Researcher: How does this antibody Fv sit on its target, the flagellar protein FlbD from the PVC group?

Target: MIKVTDLHGVEYSLNAEQIEKVEQNPDTQIMLLNGHRYYVRESIDDIMARVIQYRAACNAARFVSAVEEQKE

Starting design: VH: EVQLVESGGGLVQPGGSLKLSCAASGFTFSPAHIHWVRQASGKGLEWVGRIKNKHNNYATAYAASMRGRLTISRDDSKNTAFLQMNSLKSDDTAMYYCVISQRTSDIQWGQGTLVTVSS VL: DIVMTQSPLSLSVTPGEPASISCRSSQSLDLNDHYSALEWYLQKPGQSPQPLIYLASYLLSGVPDRFSGSGSGTDFTLKIIRVEAEDAGTYYCMQSKDDPYTFGQGTRLEIK

Co-folded model of the target and the binder:
Amino acid sequence: MIKVTDLHGVEYSLNAEQIEKVEQNPDTQIMLLNGHRYYVRESIDDIMARVIQYRAACNAARFVSAVEEQKE
Amino acid sequence: EVQLVESGGGLVQPGGSLKLSCAASGFTFSPAHIHWVRQASGKGLEWVGRIKNKHNNYATAYAASMRGRLTISRDDSKNTAFLQMNSLKSDDTAMYYCVISQRTSDIQWGQGTLVTVSS
Amino acid sequence: DIVMTQSPLSLSVTPGEPASISCRSSQSLDLNDHYSALEWYLQKPGQSPQPLIYLASYLLSGVPDRFSGSGSGTDFTLKIIRVEAEDAGTYYCMQSKDDPYTFGQGTRLEIK
């Protein structure tokens, strides 16, 4: 799950595993595998960074849970 | 304040070419997407095409009726977008509007420039 | 292409009375469970179109709150609670879900 902000400033979480595409149109639009589309205030770069951080945390947990310090 | 001024309209013969300009001021042009919309006299609105910003590689899209005859381009350093029209027909006679979309909630139309295609 | 159909094509309203304009699309315009890719514009005589509503129900800045938009799926409505003389013109709905963007044929609102 990654946190995002709708166009009116309300935060919510999206399943990063379900993201198909992120594009600017002209606000950032996230399309999920089910075809739903969401406009968010975050930039494409912010969303990419949050997805990367999510993936890194998931991989660290799978890789023997010994890498908790990577959060620095 | 945001301003959009179209120019380059005029009278042209069938088969001719014309290049329209859309000059923006009062905001940073480069993150916006630019659309062209036309309206024949006494008729409704017709979307002509769009050019996206640099982050989207200036991707363009065109209405099917216009594909192959139009090219939309932009020069972000001059805050200007362009509509190149070729092989003009009499039914291309219309007011052409530039529409800038900075955000989903922020849409600006210009005043339009008239294109008349007549022999 | 998504076809947009407006009704009525023309209406005449006494000042202070309500007006309602319908817009129907050939495909769902829903982006998600909360909003749809549908916009409303007003074109006053001799002017370029001005935006009124985006995502079916959100008013653009500066638009009077006597305007409201509603609907989802394929059916959308623009309402004016009490029509004023300055509301005269042609109203267009437009879908922005898929290329090419398409407009309804327009509804002319006349004030008696």

Modeller: Numbering is sequential along each chain. Antibody residues are marked heavy or light, and all others belong to the target. The structures and changes in binding described here are predictions, not measurements.

The heavy chain covers a strand and loop running from Glu23 to Asp27. Heavy Lys52 forms a salt bridge with Glu23, heavy Asn53 hydrogen-bonds to Gln24, and heavy His33 rests on Pro26. At Asp27, heavy Arg103 packs and heavy Thr104 makes hydrogen bonds.

The light chain follows the strand from His36 to Tyr39. Light Leu31, Asn32 and Tyr35 hydrogen-bond to its backbone, light Leu31 and Leu55 lie against Tyr39, and light Lys97 and Asp98 engage Arg37. Light Tyr54 and Tyr58 meet His8 in another loop.

Researcher: What does heavy p.His33Val + light p.Tyr54Thr do?

Modeller: This mutant is predicted to bind worse than the start. In CDR-H1, valine keeps the Pro26 contact and adds Asn25, while heavy Asn56 gains a hydrogen bond to the Gln24 backbone. At framework position light 54, however, threonine loses tyrosine's hydrogen bond to His8. That is a plausible cost, though the edits cannot be separated.

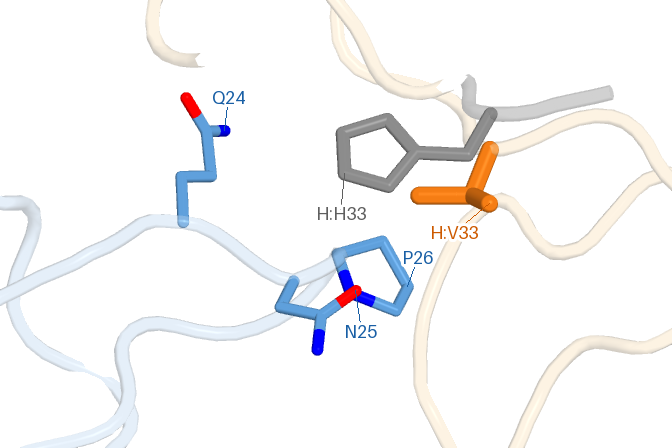
Heavy p.His33Val near Gln24, Asn25 and Pro26, with the old side chain gray, the new one orange and target residues blue. Here and below, any dashes link polar atoms that lie close in one sampled model; the text follows the consensus of the predictions, so the two can differ.

Researcher: And heavy p.Asn56Tyr?

Modeller: Predicted binding is worse. This CDR-H2 asparagine only grazes Gln24, whereas tyrosine packs against Glu23 and hydrogen-bonds to the Gln24 backbone. Heavy Pro31 and His33 also bond to Gln24, but heavy His33 leaves Pro26 and light Tyr35 releases the Tyr39 backbone. The bulky ring may shift the fit unfavorably.

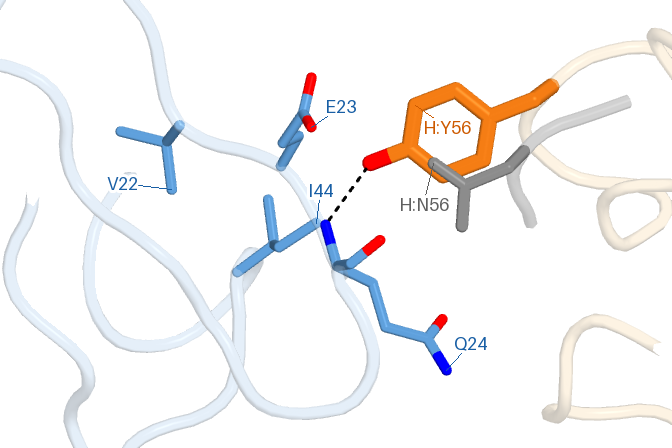
Heavy p.Asn56Tyr with target Val22, Glu23, Gln24 and Ile44.

Researcher: What about heavy p.Thr104Val + light p.Lys97Phe?

Modeller: It is predicted to bind better and becomes the incumbent, the design to beat. In CDR-H3, valine gives up threonine's side-chain hydrogen bond to Asp27, keeps the backbone one and packs against Tyr39. In CDR-L3, phenylalanine lies against Arg37, where lysine offers a backbone hydrogen bond, and light Asp98 loses its salt bridge. Added nonpolar contact, and removing a positive charge beside arginine, could both help.

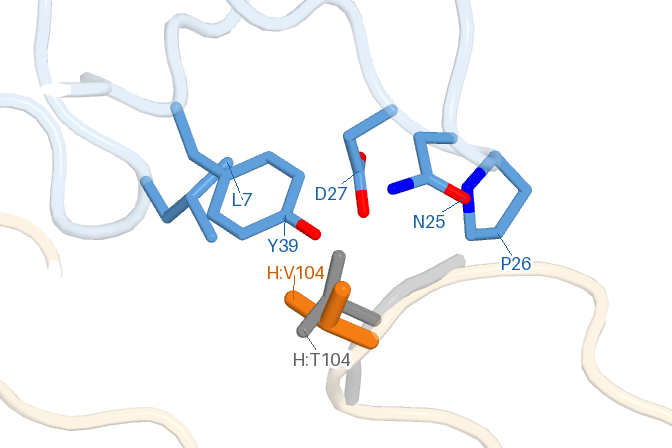
Heavy p.Thr104Val with target Leu7, Asn25, Pro26, Asp27 and Tyr39.

Researcher: Does light p.Phe97Tyr change anything?

Modeller: It is predicted to bind about as well, so phenylalanine stays. Either ring packs against Arg37, and the hydroxyl adds no evident contact.

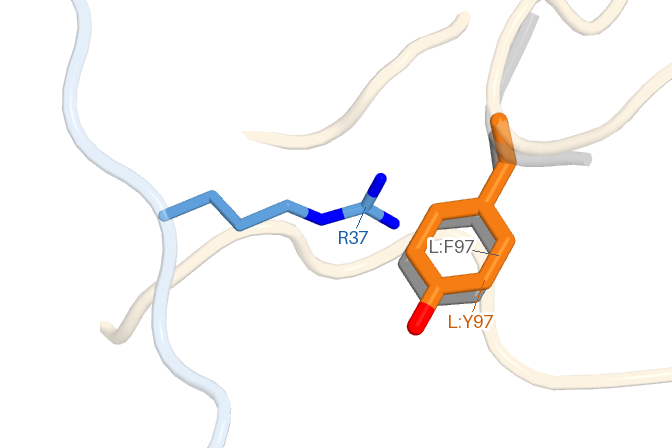
Light p.Phe97Tyr beside target Arg37.

Researcher: How does heavy p.Ser101His + light p.Leu31Gln fare?

Modeller: The pair is predicted to bind worse. In CDR-H3, histidine skims Pro26 just as serine does. In CDR-L1, glutamine preserves the backbone-to-backbone hydrogen bond with Arg37 but loses leucine's packing on Arg37 and Tyr39. Losing that nonpolar cover is the likelier cause.

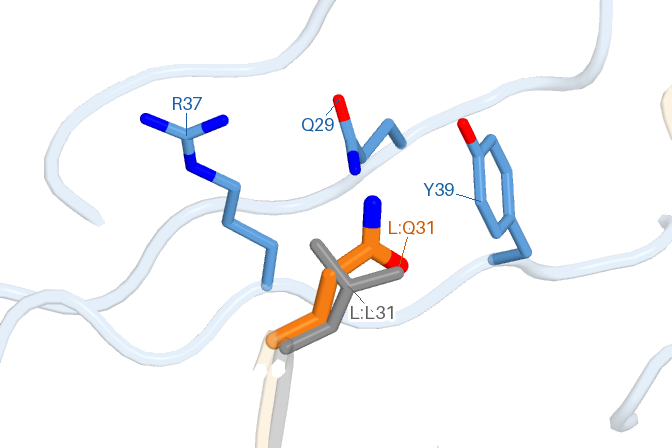
Light p.Leu31Gln with target Gln29, Arg37 and Tyr39.

Researcher: And light p.Asn32Tyr?

Modeller: That is predicted to bind worse than the incumbent. Both side chains at this CDR-L1 position lie against His36 and Tyr38, but only asparagine hydrogen-bonds to the Arg37 backbone. Light Tyr35 also trades its bond with the Tyr39 backbone for bonds to Leu7 and His8. Although heavy Lys52 pairs with Glu23 here, the looser hold on the strand's backbone seems to matter more.

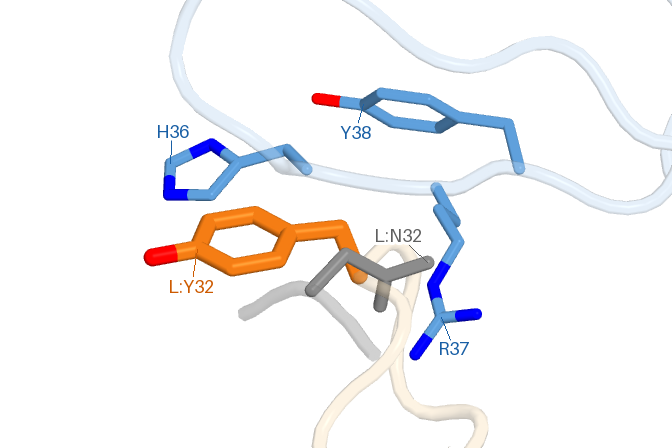
Light p.Asn32Tyr with target His36, Arg37 and Tyr38.

Researcher: What happens with heavy p.His33Leu + light p.Tyr54Gln?

Modeller: The prediction is worse binding. Leucine covers Asn25 as well as Pro26, and heavy Lys52, Asn56 and Val104 pick up contacts. Glutamine, though able to hydrogen-bond, makes no lasting contact with His8, and light Tyr35 lets go of the Tyr39 backbone. Tyrosine's reach at light 54 may be what is missing.

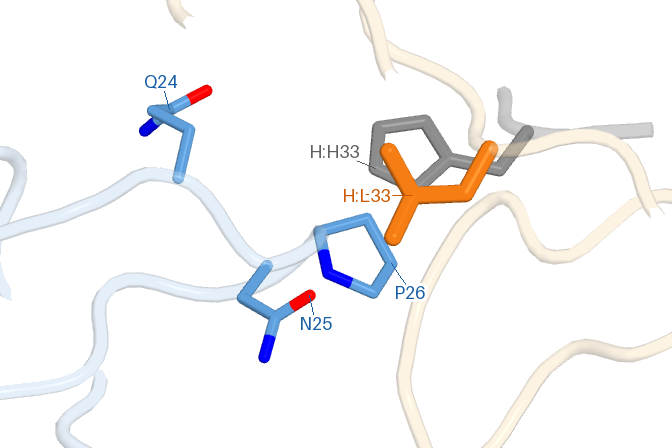
Heavy p.His33Leu with target Gln24, Asn25 and Pro26.

Researcher: What of heavy p.Asn56Asp + light p.Phe97Tyr?

Modeller: Predicted binding is essentially unchanged, and the incumbent stays. Aspartate, like asparagine, only brushes Gln24. Tyrosine again packs on Arg37, here with a backbone hydrogen bond too, for no apparent benefit.

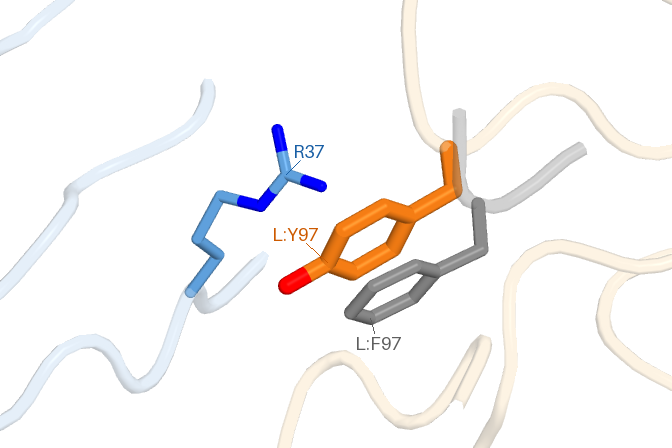
Light p.Phe97Tyr against target Arg37.

Researcher: And heavy p.His33Phe?

Modeller: This mutant is predicted to bind better and takes over as the incumbent. Where histidine rests on Pro26, phenylalanine spreads across Gln24, Asn25 and Pro26. The edit comes alone, so it earns the credit, probably because a broad nonpolar ring covers the turn more fully.

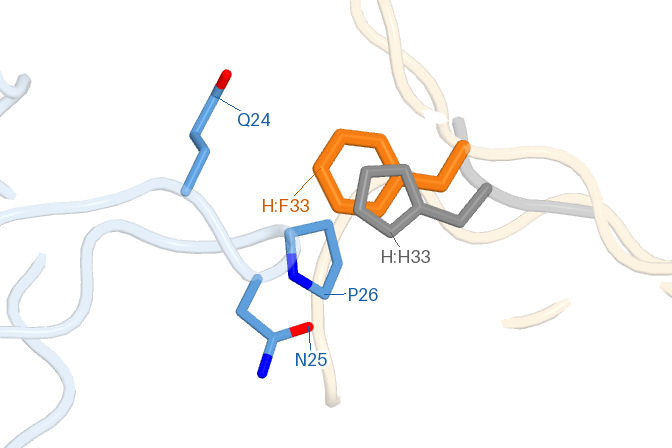
Heavy p.His33Phe with target Gln24, Asn25 and Pro26.

Researcher: What does light p.Leu55Tyr + light p.Tyr101Leu give?

Modeller: It is predicted to bind far worse. In the incumbent, light Leu55 in CDR-L2 packs against Tyr39, and light Tyr101 in CDR-L3 lies at the fringe of Asn25. The mutant has no reliably predicted placement on the target, so its contacts cannot explain the result or single out an edit.

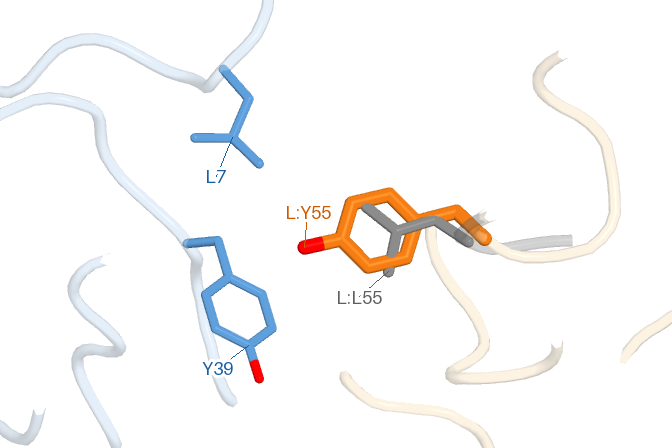
Light p.Leu55Tyr with target Leu7 and Tyr39.

Researcher: How about heavy p.Phe33Tyr + heavy p.Asn53Tyr?

Modeller: Together they are predicted to bind worse. Heavy Tyr33 still covers Asn25 and Pro26, and exchanges packing on Gln24 for a hydrogen bond to its backbone. In CDR-H2, heavy Tyr53 finds no stable partner, so asparagine's bond to Gln24 disappears, as does one from heavy Asn56. That suggests Gln24 suits small polar partners, though the added hydroxyl at heavy 33 could share the blame.

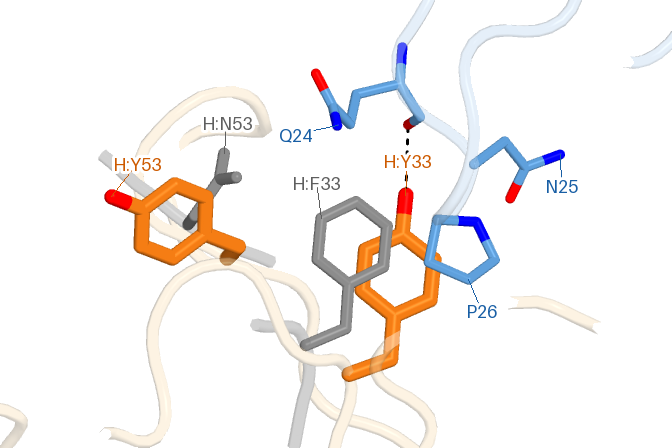
Heavy p.Phe33Tyr + heavy p.Asn53Tyr with target Gln24, Asn25 and Pro26.

Researcher: And heavy p.His55Val + heavy p.Ser101Gln?

Modeller: Binding is predicted to be better, making this the incumbent. In CDR-H2, histidine grazes Gln24 and Ile44, and valine only Gln24. Glutamine at heavy 101 packs against Pro26, which serine hardly reaches. Nearby, heavy Arg103 turns its packing on Asp27 into a salt bridge, and heavy Val104 settles against Asp27. A closer CDR-H3 fit may explain the gain, but neither edit is seen alone.

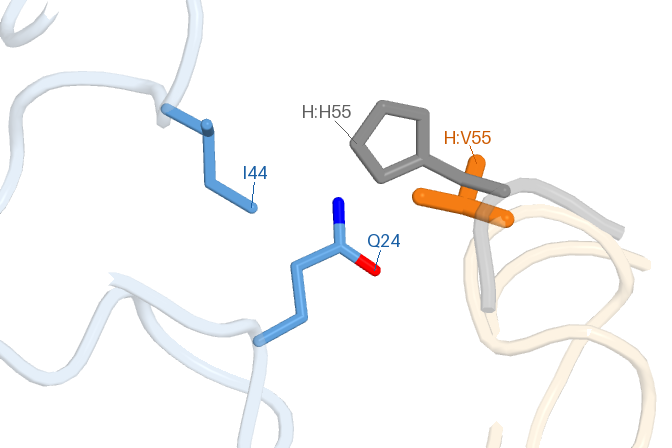
Heavy p.His55Val with target Gln24 and Ile44.

Researcher: What about light p.Asp33Asn + light p.Phe97Asp?

Modeller: This one is predicted to bind worse. Light 33, in CDR-L1, stays at the margin of His36. Aspartate at light 97 forms a salt bridge with Arg37, replacing phenylalanine's packing and backbone hydrogen bond. Light Tyr35 moves from the Tyr39 backbone to Asp6, while heavy Asn56 and Arg103 gain contacts. Arginine's flat, charged tip can stack on a ring, and a salt bridge, which costs both partners their bound water, may be a poor substitute.

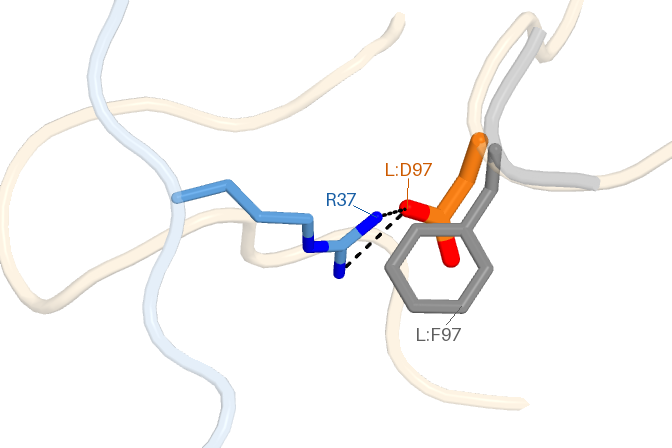
Light p.Phe97Asp beside target Arg37.

Researcher: How does heavy p.Ser105Tyr + light p.Asp33Glu compare?

Modeller: It is predicted to bind much like the incumbent, which stays. In CDR-H3, tyrosine reaches Leu7 where serine has no steady contact, and heavy Val104 joins it. The longer glutamate packs against Tyr38 and hydrogen-bonds to it, and heavy Arg103 adds packing on Asp27. The contacts do not explain why these additions bring no gain.

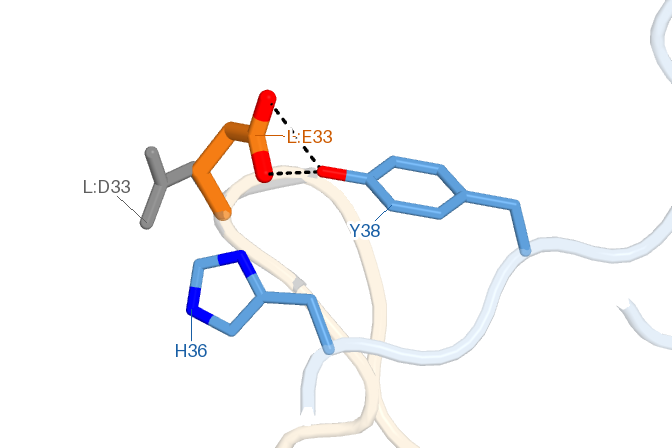
Light p.Asp33Glu with target His36 and Tyr38.

Researcher: And light p.Asp33Glu + light p.Leu59Arg?

Modeller: Predicted binding is level, so neither edit is kept. Glutamate again engages Tyr38, and heavy Arg103 again packs on Asp27. Light 59, in CDR-L2, stays clear of the target as leucine or arginine. Reaching Tyr38 from light 33 appears to be worth little.

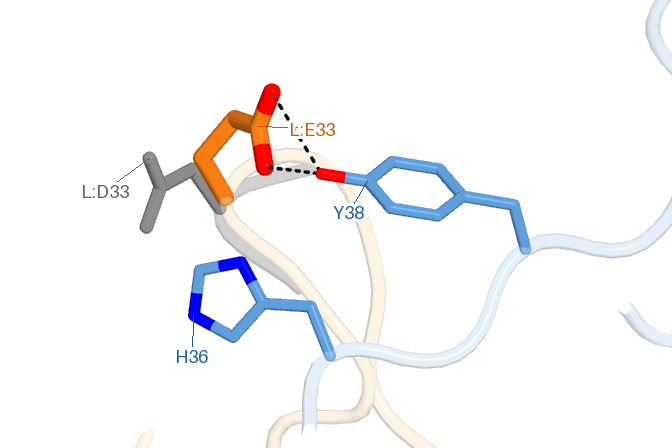
Light p.Asp33Glu near target His36 and Tyr38.

Researcher: What does heavy p.Val104Ile + light p.Leu31Asp do?

Modeller: The mutant is predicted to bind worse. Isoleucine keeps the backbone bond to Asp27 and the Tyr39 contact but no longer packs on Asp27. Aspartate keeps the backbone bond and packing with Arg37 but leaves Tyr39. Light Tyr35 leans onto Tyr39 and light Asp98 pairs with Arg37, apparently without compensating. Either edit could be responsible.

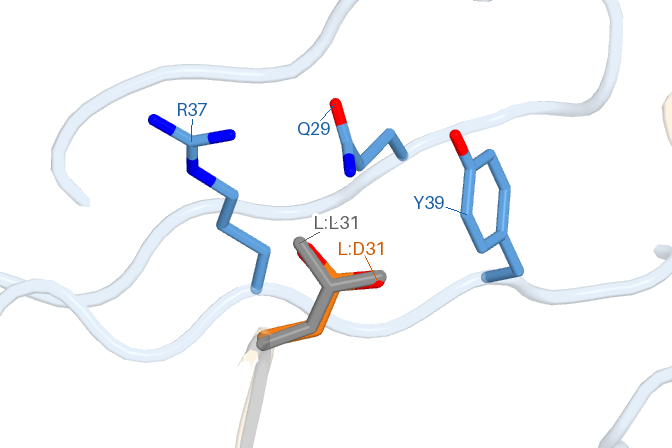
Light p.Leu31Asp with target Gln29, Arg37 and Tyr39.

Researcher: And light p.Leu31Ala + light p.Tyr54Ser?

Modeller: It is predicted to bind far worse. Alanine retains only the backbone bond to Arg37, serine loses His8, and light Leu55 comes off Tyr39. Light Tyr35 packs on Tyr39, light Asp98 pairs with Arg37 and heavy Asn56 bonds to the Gln24 backbone, but shrinking both side chains probably removes too much of the light chain's grip.

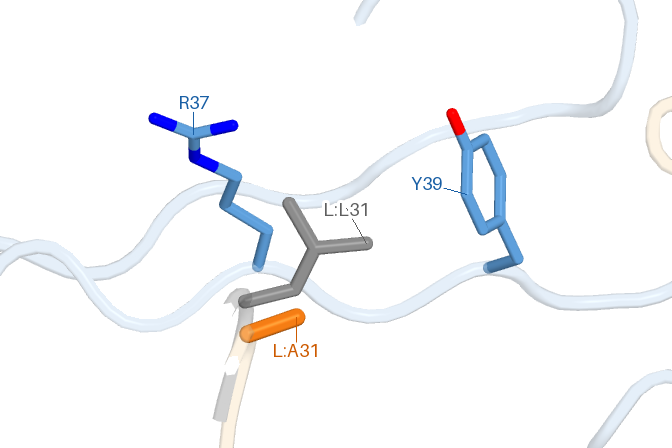
Light p.Leu31Ala with target Arg37 and Tyr39.

Researcher: Which design comes out best overall?

Modeller: The incumbent, carrying heavy p.His33Phe + heavy p.His55Val + heavy p.Ser101Gln + heavy p.Thr104Val + light p.Lys97Phe. It is predicted to bind far better than the start, with a confidently modelled interface.

Final design: VH: EVQLVESGGGLVQPGGSLKLSCAASGFTFSPAFIHWVRQASGKGLEWVGRIKNKVNNYATAYAASMRGRLTISRDDSKNTAFLQMNSLKSDDTAMYYCVIQQRVSDIQWGQGTLVTVSS VL: DIVMTQSPLSLSVTPGEPASISCRSSQSLDLNDHYSALEWYLQKPGQSPQPLIYLASYLLSGVPDRFSGSGSGTDFTLKIIRVEAEDAGTYYCMQSFDDPYTFGQGTRLEIK

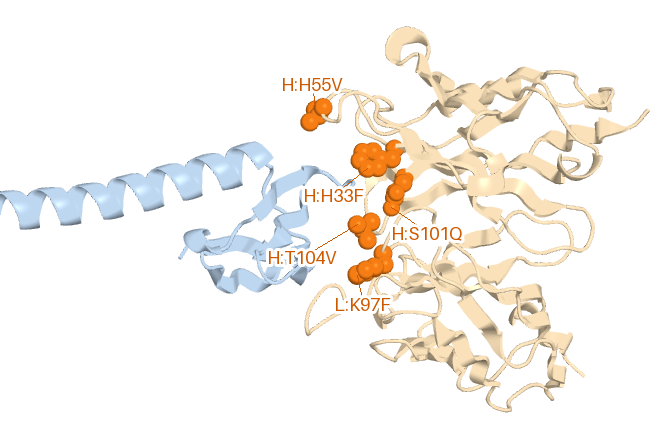
The whole final complex, with the target pale blue, the antibody pale orange and side chains that differ from the start as orange spheres.

Researcher: So what does this target want from a binder?

Modeller: The predictions favor close cover of the Gln24 to Asp27 turn. Phenylalanine at heavy 33 is the best-supported gain, accompanied by asparagine at heavy 53 for Gln24, glutamine at heavy 101 for Pro26, arginine at heavy 103 for Asp27, and valine at heavy 104 between Asp27 and Tyr39.

Along the His36 to Tyr39 strand, they favor nonpolar packing combined with hydrogen bonds to the backbone. That means an aromatic ring at light 97 on Arg37, leucines at light 31 and 55 on Tyr39, and light Asn32 and Tyr35 holding the backbone. Tyrosines at light 54 and 58 attend to His8.

They disfavor tyrosine at light 32 or heavy 56. On the evidence of paired edits, they also disfavor small or polar replacements for light Leu31, shortening light Tyr54, tyrosine at heavy 53, and trading the ring on Arg37 for a salt bridge. Combining tyrosine at light 55 with leucine at light 101 is particularly unfavorable, and extra contacts with Leu7 or Tyr38 bring no predicted gain.